Fitting a nanobody to a Bacillaceae cupin

This site posed the problem of covering greasy side chains while satisfying the polar groups among them. The target, a cupin domain-containing protein from Bacillaceae, presented strands rich in valine, isoleucine and threonine, bordered by loops carrying charged residues. All structures and binding changes described here were computed, and none was confirmed by measurement.

The target sequence was: MSISYQKTLNSKQVEVFISNMEETKWEPFVVEGMELGQAHVLRTDIETGTVSGLWKHSPEEHPDGMPFLIHGNETFYVLQGSAELYTPDGEVIQLKKGDMFSGSDGFSATWKTTAPFIKFYTISSAK

The starting nanobody was: DVQLVESGGGLVQPGGSLRLSCAASESISKFLFLAWYRQGPGEQRELVAVIIRGVKNEYADSVKGRFTISRDNAKNMVYLLMSNLRPEDTAVYYCNRLSPDPWGQGTQVTVSS

Predicted complex (target, then binder):
Amino acid sequence: MSISYQKTLNSKQVEVFISNMEETKWEPFVVEGMELGQAHVLRTDIETGTVSGLWKHSPEEHPDGMPFLIHGNETFYVLQGSAELYTPDGEVIQLKKGDMFSGSDGFSATWKTTAPFIKFYTISSAK
Amino acid sequence: DVQLVESGGGLVQPGGSLRLSCAASESISKFLFLAWYRQGPGEQRELVAVIIRGVKNEYADSVKGRFTISRDNAKNMVYLLMSNLRPEDTAVYYCNRLSPDPWGQGTQVTVSS
């Protein structure tokens, strides 16, 4: 459900976005021609350079892993499942339900989903 | 700093088509947003179209169905394909990866019979 109203003093439209994970329509998340999971975008705010939404992925989609590269900043909360991040320097980051992750511009890893995974994310552009 | 240089503008008749190009000085694959803006005479600059990494492209209502934004990461290019052009599309067009990055010179599009 999306709600919009206009703030008279500032002339800027005020927007509120609400959705429910159990009622979410998933769309392919496609980067450079490759489907890297599925997403439900809650909100895109081009003026502040932010995108928020849900992303999901299954172990069978990319059994050997896939690139995970942060451009800007990304913060997410793990709603379901588990994954592993393999960094170029050999570190392994374990992610599971309930974890919160925040990474800055340039973070790079191989993402391997190990159980059906859902996260709520907010991504902001680099400046 | 990334430099973005617009080209491909010109004079075109109403109903015509034109493809604008935006050349980047470095890899564009890392950018979350890549956008085209335009500024008509006496108007404020407005967002026309945007590529958001991984998600569906978005368009201003005035150009939906007529304009298509795209990217070619191998060439470090962003494009705006404009179809069924109208006089009100007359503007200087700019590409940018998001404010507050410096604006380029832009490319003039004039739609006139």

Numbering is sequential along each chain, with no antibody scheme applied. Every mutation was in the binder, and each mutant was made from and compared with the incumbent, the best design up to that point.

The first mutant combined Phe33 to Trp in CDR1 with Gly54 to Leu in CDR2. Phe33 had rested against target Thr44, Ile46, Gly49 and Val51, while Gly54 made a main-chain hydrogen bond with target Val30. For this binder, the pair was predicted to hinder binding severely. No reliable docking emerged, and either larger side chain could have crowded the interface.

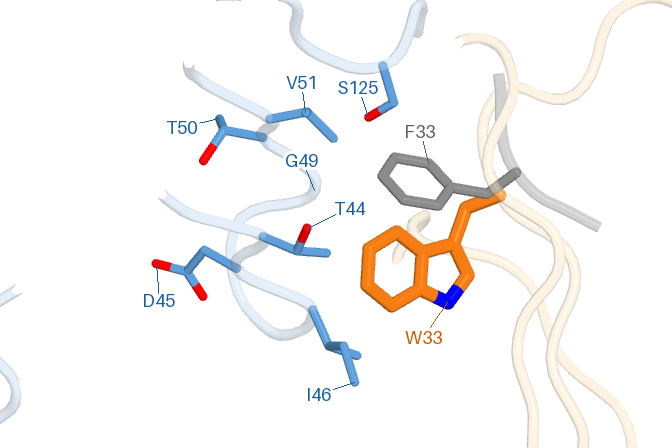
Phe33 to Trp beside target Thr44, Ile46, Gly49 and Val51, with the old side chain gray, the new one orange and target residues blue. Only one of the repeated predictions is pictured each time, with dashes for its possible hydrogen bonds; a bond that most other predictions lack is treated as absent in the text.

Phe33 to Ser came with Leu98 to Asn in CDR3. Both original residues touched target Ile46 and Gly49. The mutations were predicted to make the binder much looser than the incumbent. Its placement was uncertain, but exchanging two hydrophobes for small polar groups plausibly left target Ile46 poorly covered.

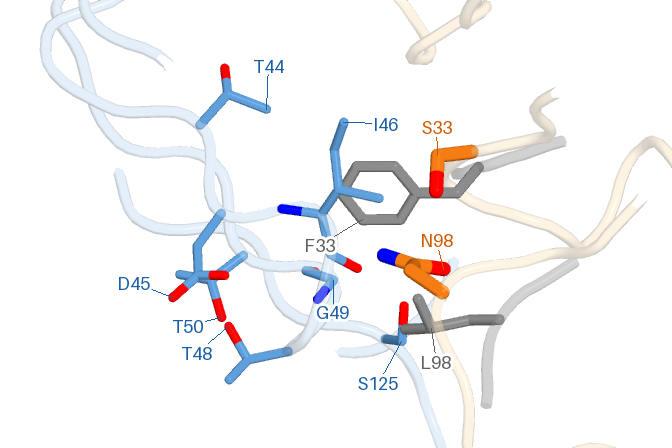
Leu98 to Asn and Phe33 to Ser near target Thr44, Ile46 and Gly49.

Leu32 to Met in CDR1 was paired with Val50 to Tyr in CDR2. The leucine had contacted target Ile123 and Ser125, and the valine target Ile46. The predicted interface was about as good as the incumbent's. Met32 kept only target Ile123, while Tyr50 reached target Thr44 as well as Ile46, so small gains and losses may have cancelled.

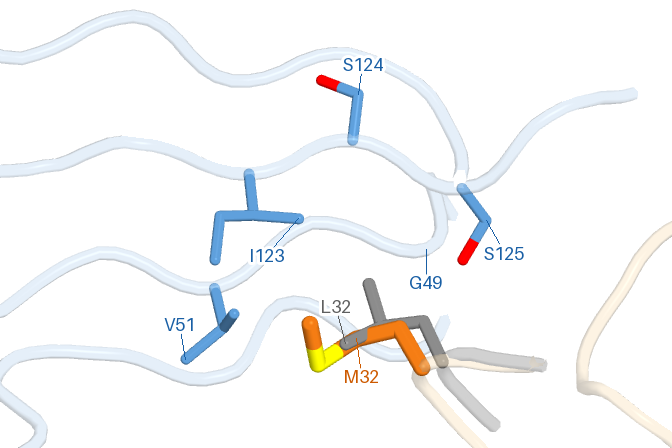
Leu32 to Met near target Ile123, Ser124 and Ser125.

Lys30 to Trp in CDR1 accompanied Leu98 to Gly. The lysine had lain against target His71, and the leucine against target Ile46 and Gly49. Together they pushed predicted binding upward, and this mutant became the incumbent. Trp30 covered target Leu69 and His71, whereas Gly98 merely grazed target Ile46. The binder shifted, bringing Phe33 onto target Thr50 and drawing Leu32 and Pro100 off target Ser125 and Lys127, respectively. The broad indole may have buried more surface, though the room freed at position 98 could also have mattered.

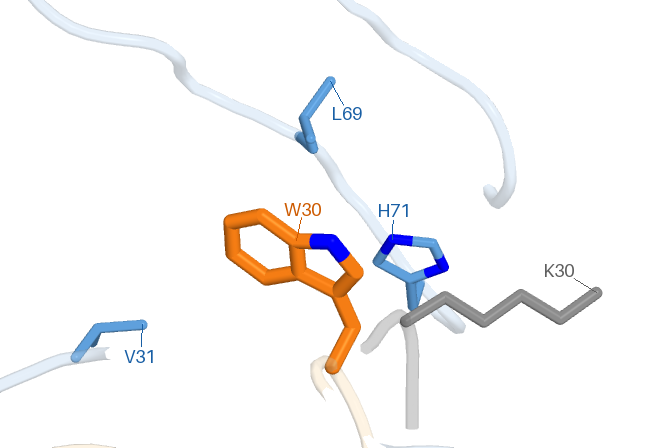
Lys30 to Trp with target Val31, Leu69 and His71.

Gly54 to Ala and Tyr59 to Arg altered the residue bonded to target Val30 and a CDR2 residue with no consistent contact. This variant was expected to bind far less strongly, and it could not be placed with confidence. Even a methyl group may have been awkward at position 54, although the arginine could have contributed.

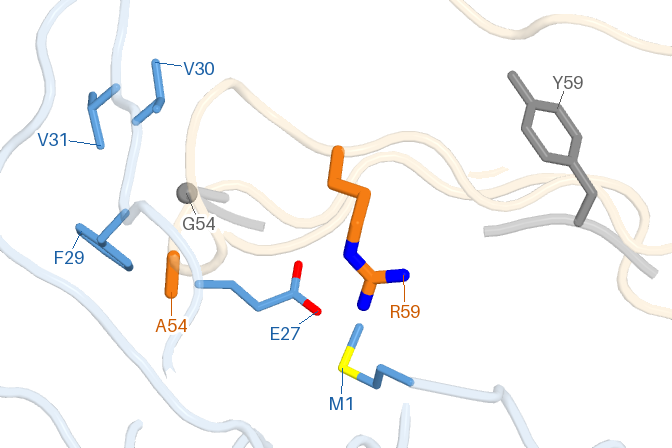
Gly54 to Ala and Tyr59 to Arg, overlaid on the earlier pose, near target Glu27, Phe29, Val30 and Val31.

Ser99 to Ala changed a CDR3 residue that only brushed target Ile46, Glu47 and Ser125. Modeling suggested that the binder retained its affinity, and the incumbent stayed. Ala99 formed a main-chain hydrogen bond with target Ile46, which brought no evident benefit in this background.

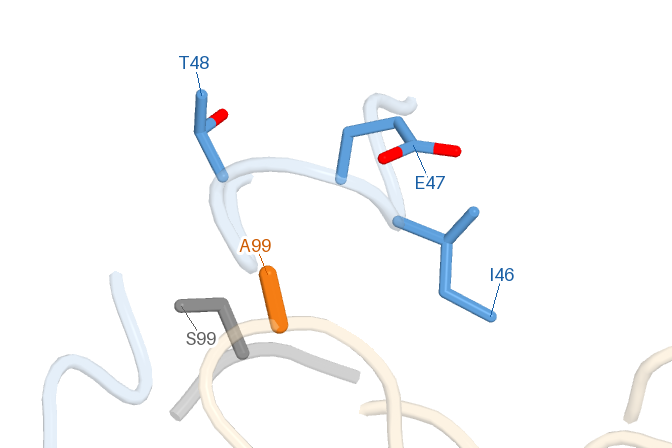
Ser99 to Ala beside target Ile46, Glu47 and Thr48.

Gly54 to Arg was combined with Glu58 to Arg, replacing the partner of target Val30 and a CDR2 glutamate lying against target Ile3. The pair was predicted to hinder binding greatly. No dependable complex was obtained. A long side chain might have obstructed the backbone pairing, but the charge reversal at position 58 was an equally unresolved factor.

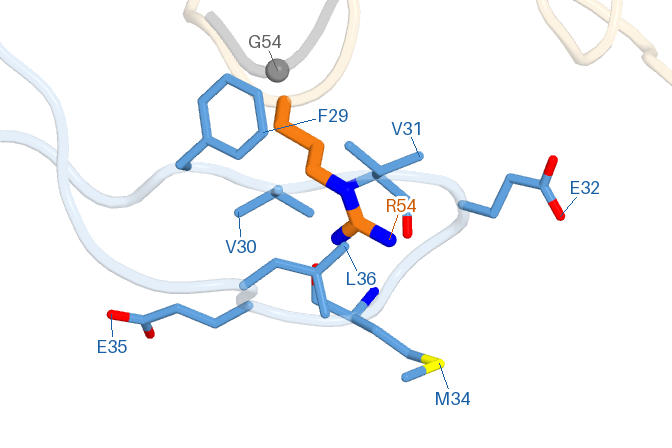
Gly54 to Arg, overlaid on the earlier pose, near target Phe29, Val30, Val31 and Glu32.

Val55 to Leu in CDR2 came with Pro100 to Asn in CDR3. The valine touched target Val41, and the proline by now had no persistent partner. These mutations were computed to make a tighter binder, and both were carried forward. Leu55 spanned target Phe29 and Val41, while Asn100 made no lasting contact. The longer hydrophobe probably filled that patch better, though removing proline could have helped by relaxing the loop.

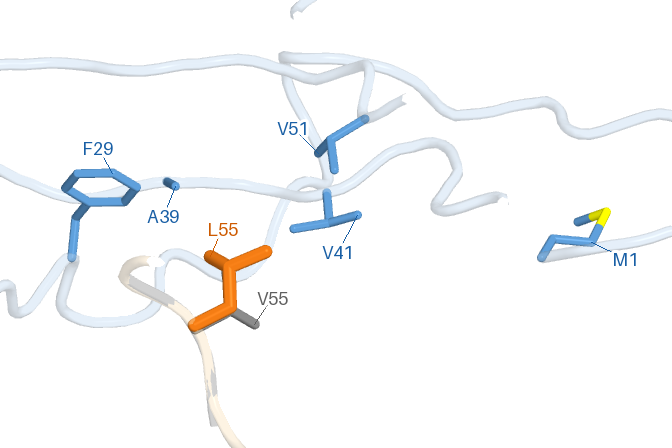
Val55 to Leu among target Phe29, Ala39, Val41 and Val51.

Gly54 to Met and Lys56 to His changed the CDR2 residues that held the hydrogen bond to target Val30 and a salt bridge to target Glu27. The predicted interface was far worse than the incumbent's. Both interactions vanished, with Met54 leaning on target Phe29 and His56 finding no stable partner. The binder slid, and its Trp30 left target His71 for Val31 and Leu36. The new packing apparently could not replace the polar anchors.

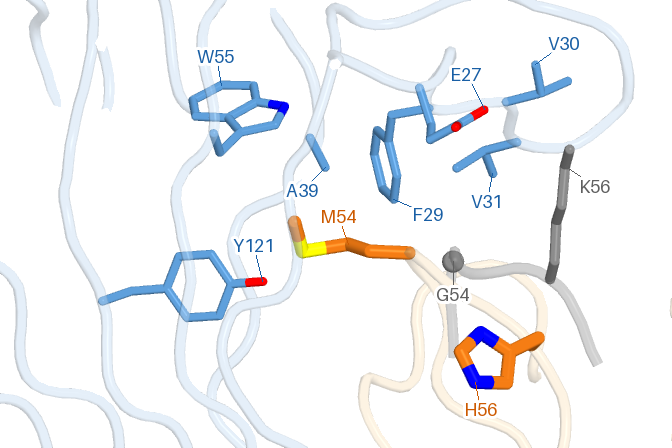
Gly54 to Met and Lys56 to His near target Glu27, Phe29, Val30 and Val31.

Gly98 to Ser added a side chain where the binder just skimmed target Ile46. This moved predicted binding essentially nowhere, and glycine stayed. Ser98 made only glancing contact with target Ile46 and Glu47, suggesting that a small residue fitted without contributing much.

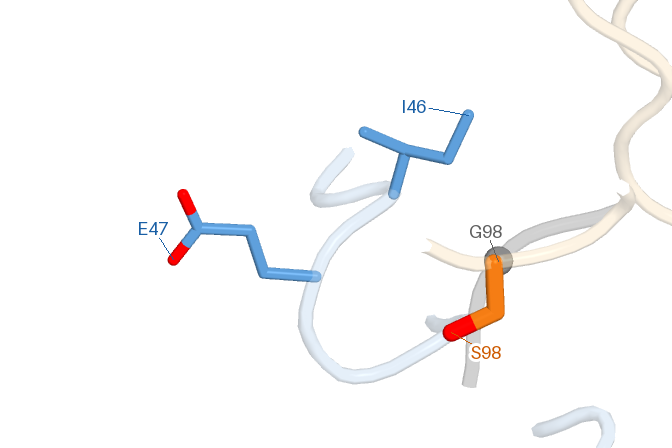
Gly98 to Ser beside target Ile46 and Glu47.

Gly54 to Arg was then paired with Leu55 to Tyr, changing both the partner of target Val30 and the leucine on target Phe29 and Val41. The variant was predicted to bind much less strongly. Its position on the target was unresolved, and two adjacent bulky residues may have kept CDR2 from approaching the strand.

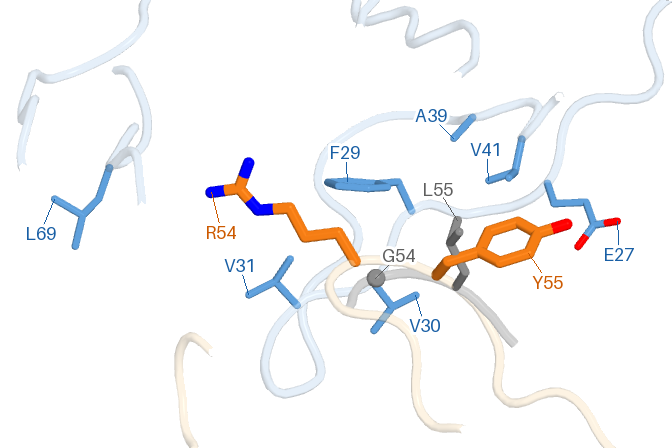
Gly54 to Arg and Leu55 to Tyr near target Phe29, Val30, Val31 and Val41.

Val50 to Gly and Ile52 to Ala trimmed two CDR2 side chains, the first lightly touching target Ile46 and the second seated on target Thr44. Modeling suggested a large loss of affinity. Gly50 had no regular contact, and Ala52 scarcely reached target Val51. The truncations probably left a void and may also have weakened the support for CDR2.

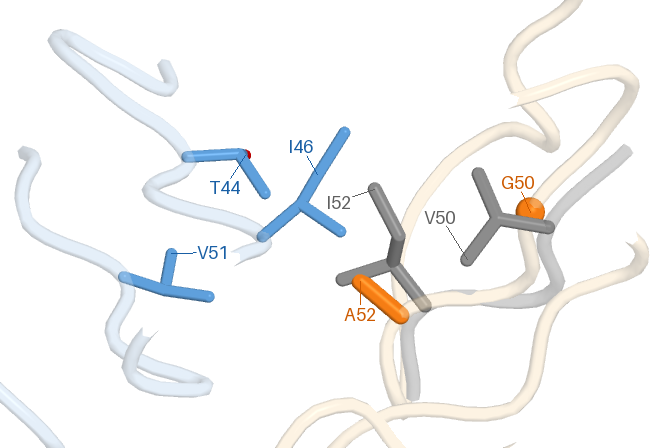
Ile52 to Ala and Val50 to Gly with target Thr44, Ile46 and Val51.

Ser29 to Gly in CDR1 accompanied Gly54 to His. The serine had only grazed target Glu32, and the glycine was bonded to target Val30. The pair was predicted to hinder binding. Gly29 lost its contact, but His54 preserved the backbone bond and added packing on target Phe29 and Val31. The contacts did not explain the decline; strain or added loop flexibility might have.

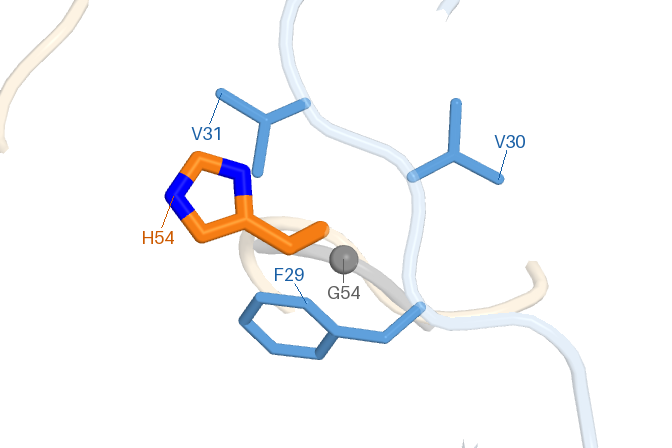
Gly54 to His beside target Phe29, Val30 and Val31.

Arg53 to Gly and Gly54 to Phe replaced a CDR2 arginine that brushed target Phe29 and Val31, along with the partner of target Val30. They were expected to make the binder looser. It docked differently, with Gly53 out of contact and Phe54 on target Phe29 and Val31 but without the hydrogen bond. The ring's packing seemingly did not repay the lost backbone pairing.

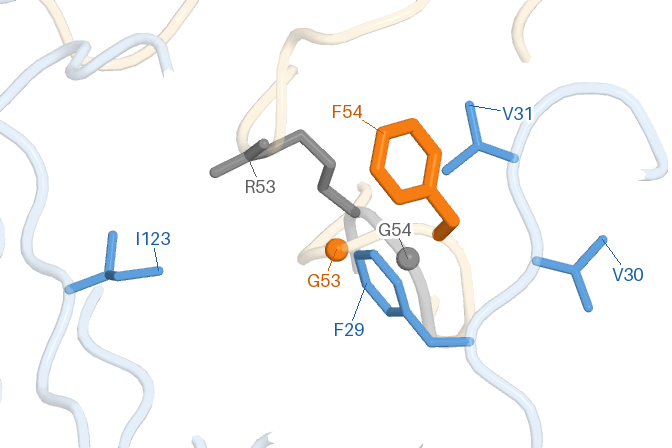
Gly54 to Phe and Arg53 to Gly near target Phe29, Val30, Val31 and Ile123.

Leu55 to Met came with Gly98 to Glu. The leucine had covered target Phe29 and Val41, and the glycine hardly touched target Ile46. The modeled interface was worse than the incumbent's. Yet Met55 added target Ala39 to the leucine's partners, and Glu98 reached target Gly49 and Ser125. Methionine's flexibility, or a carboxylate placed near the target's acidic residues, may have outweighed the extra contact.

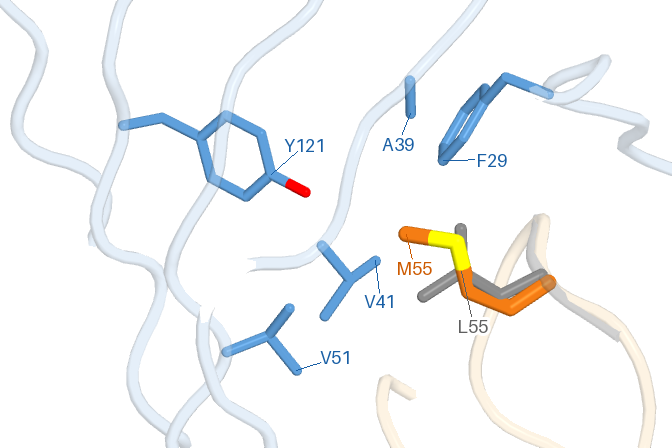
Leu55 to Met among target Phe29, Ala39, Val41 and Val51.

Phe33 to Tyr was combined with Lys56 to Arg. The phenylalanine lay across target Thr44 to Ile46 and Gly49 to Val51, and the lysine paired with target Glu27. Predicted binding basically stood still, and neither mutation was kept. Arg56 maintained the salt bridge. Tyr33 preserved the ring contacts and hydrogen-bonded to the backbone of target Asp45 and Thr50, while binder Leu47 lost target Ile46. The new bonds may only have repaid the cost of stripping water from the hydroxyl.

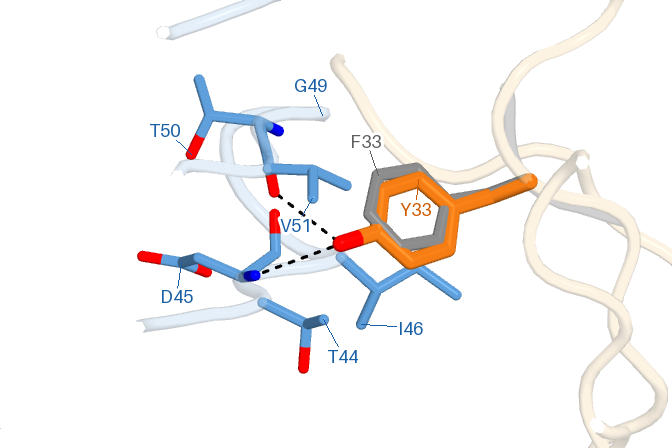
Phe33 to Tyr with target Thr44, Asp45, Ile46, Gly49, Thr50 and Val51.

Leu32 to Asn changed a side chain nestled among target Thr50, Val51, Ile123 and Ser124. This variant was predicted to bind less strongly. Asn32 kept only target Ile123 of those partners and hydrogen-bonded to the backbone of target His71, whose contact with binder Trp30 was lost. A polar amide seemed a poor substitute for a hydrophobe in this niche.

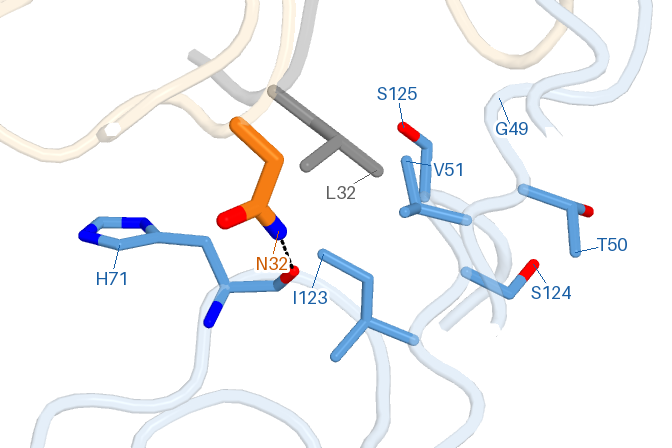
Leu32 to Asn near target Thr50, Val51, His71, Ile123 and Ser124.

Ser99 to Ala was tried again, now with Leu55 and Asn100 present in the binder. The serine still only skirted target Ile46, Glu47 and Ser125. Modeling suggested a gain in affinity, and the mutant became the incumbent. Ala99 again bonded to the backbone of target Ile46. This time binder Arg97 also bonded to the backbone of target Ala126, and binder Arg53 settled on target Val31. The neighboring Asn100 may have let CDR3 seat differently, although the earlier neutral result argued for caution.

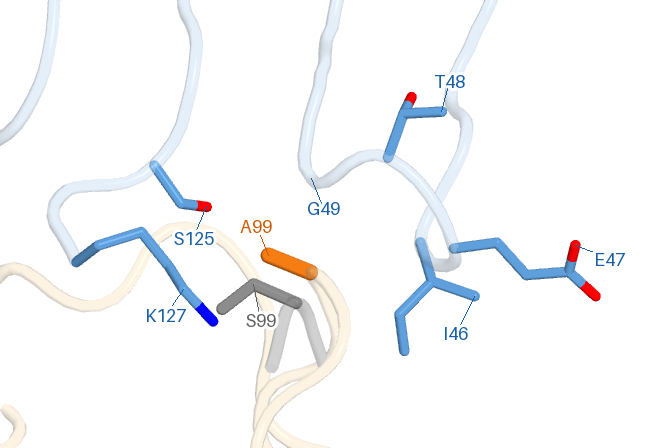
Ser99 to Ala near target Ile46, Glu47, Ser125 and Lys127.

Phe33 to Gln and Ile52 to Leu altered the ring spread over target Thr44 to Ile46 and Gly49 to Val51, and the isoleucine on target Thr44. The pair was predicted to hinder binding severely. Gln33 touched only target Ile46, bonding to its backbone, and Leu52 made faint contact with target Thr44 and Val51. Binder Trp30 and Arg97 also lost target His71 and Ala126, respectively. Losing the broad aromatic face was a plausible cause, though the leucine's share was unknown.

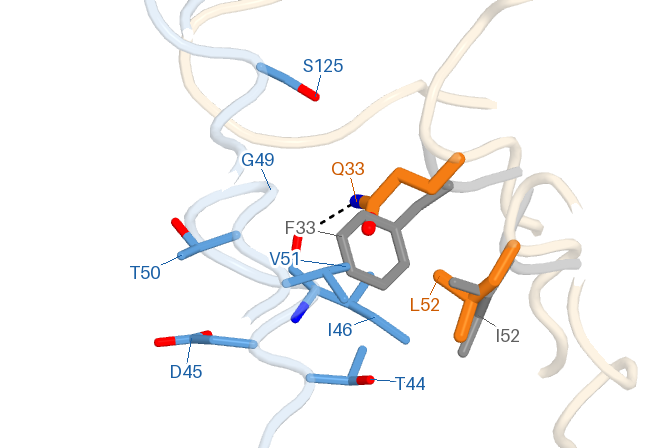
Phe33 to Gln and Ile52 to Leu near target Thr44, Ile46, Gly49 and Val51.

The best design overall carried Lys30 to Trp, Val55 to Leu, Leu98 to Gly, Ser99 to Ala and Pro100 to Asn. It was predicted to bind far better than the starting nanobody, with moderate confidence in the modeled interface.

Its sequence was: DVQLVESGGGLVQPGGSLRLSCAASESISWFLFLAWYRQGPGEQRELVAVIIRGLKNEYADSVKGRFTISRDNAKNMVYLLMSNLRPEDTAVYYCNRGANDPWGQGTQVTVSS

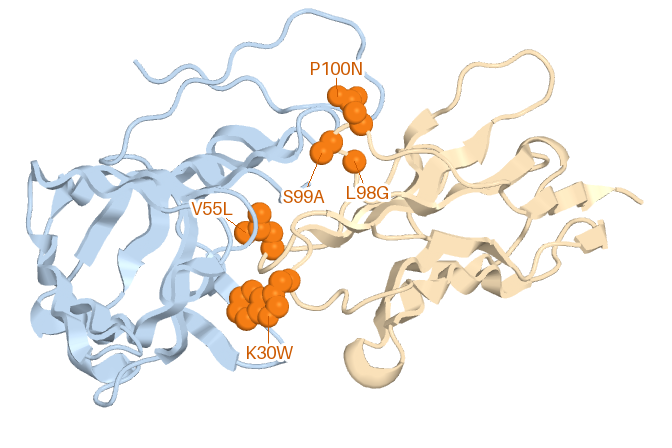
The final complex, with the target pale blue, the binder pale orange and side chains that differ from the start as orange spheres.

For this target, the predictions favored hydrophobic packing held in register by a few polar bonds. The binder's core contacts were Phe33, or a tyrosine, across the target loop around Ile46; a hydrophobe at position 32 against target Ile123; and Ile52 on target Thr44. Trp30 over target Leu69 and His71 and Leu55 on target Phe29 and Val41 extended that surface, though each arrived with a second mutation. The favored polar anchors were binder Gly54 pairing with target Val30, lysine or arginine at position 56 facing target Glu27, and Ala99 and Arg97 bonding to the backbone of target Ile46 and Ala126, respectively. Glycine or serine suited position 98.

The predictions argued against nonaromatic polar residues at position 33, asparagine at 32, and trimming 50 and 52 together. Most consistently, they disfavored every mutant that replaced Gly54, although that change was never tested alone.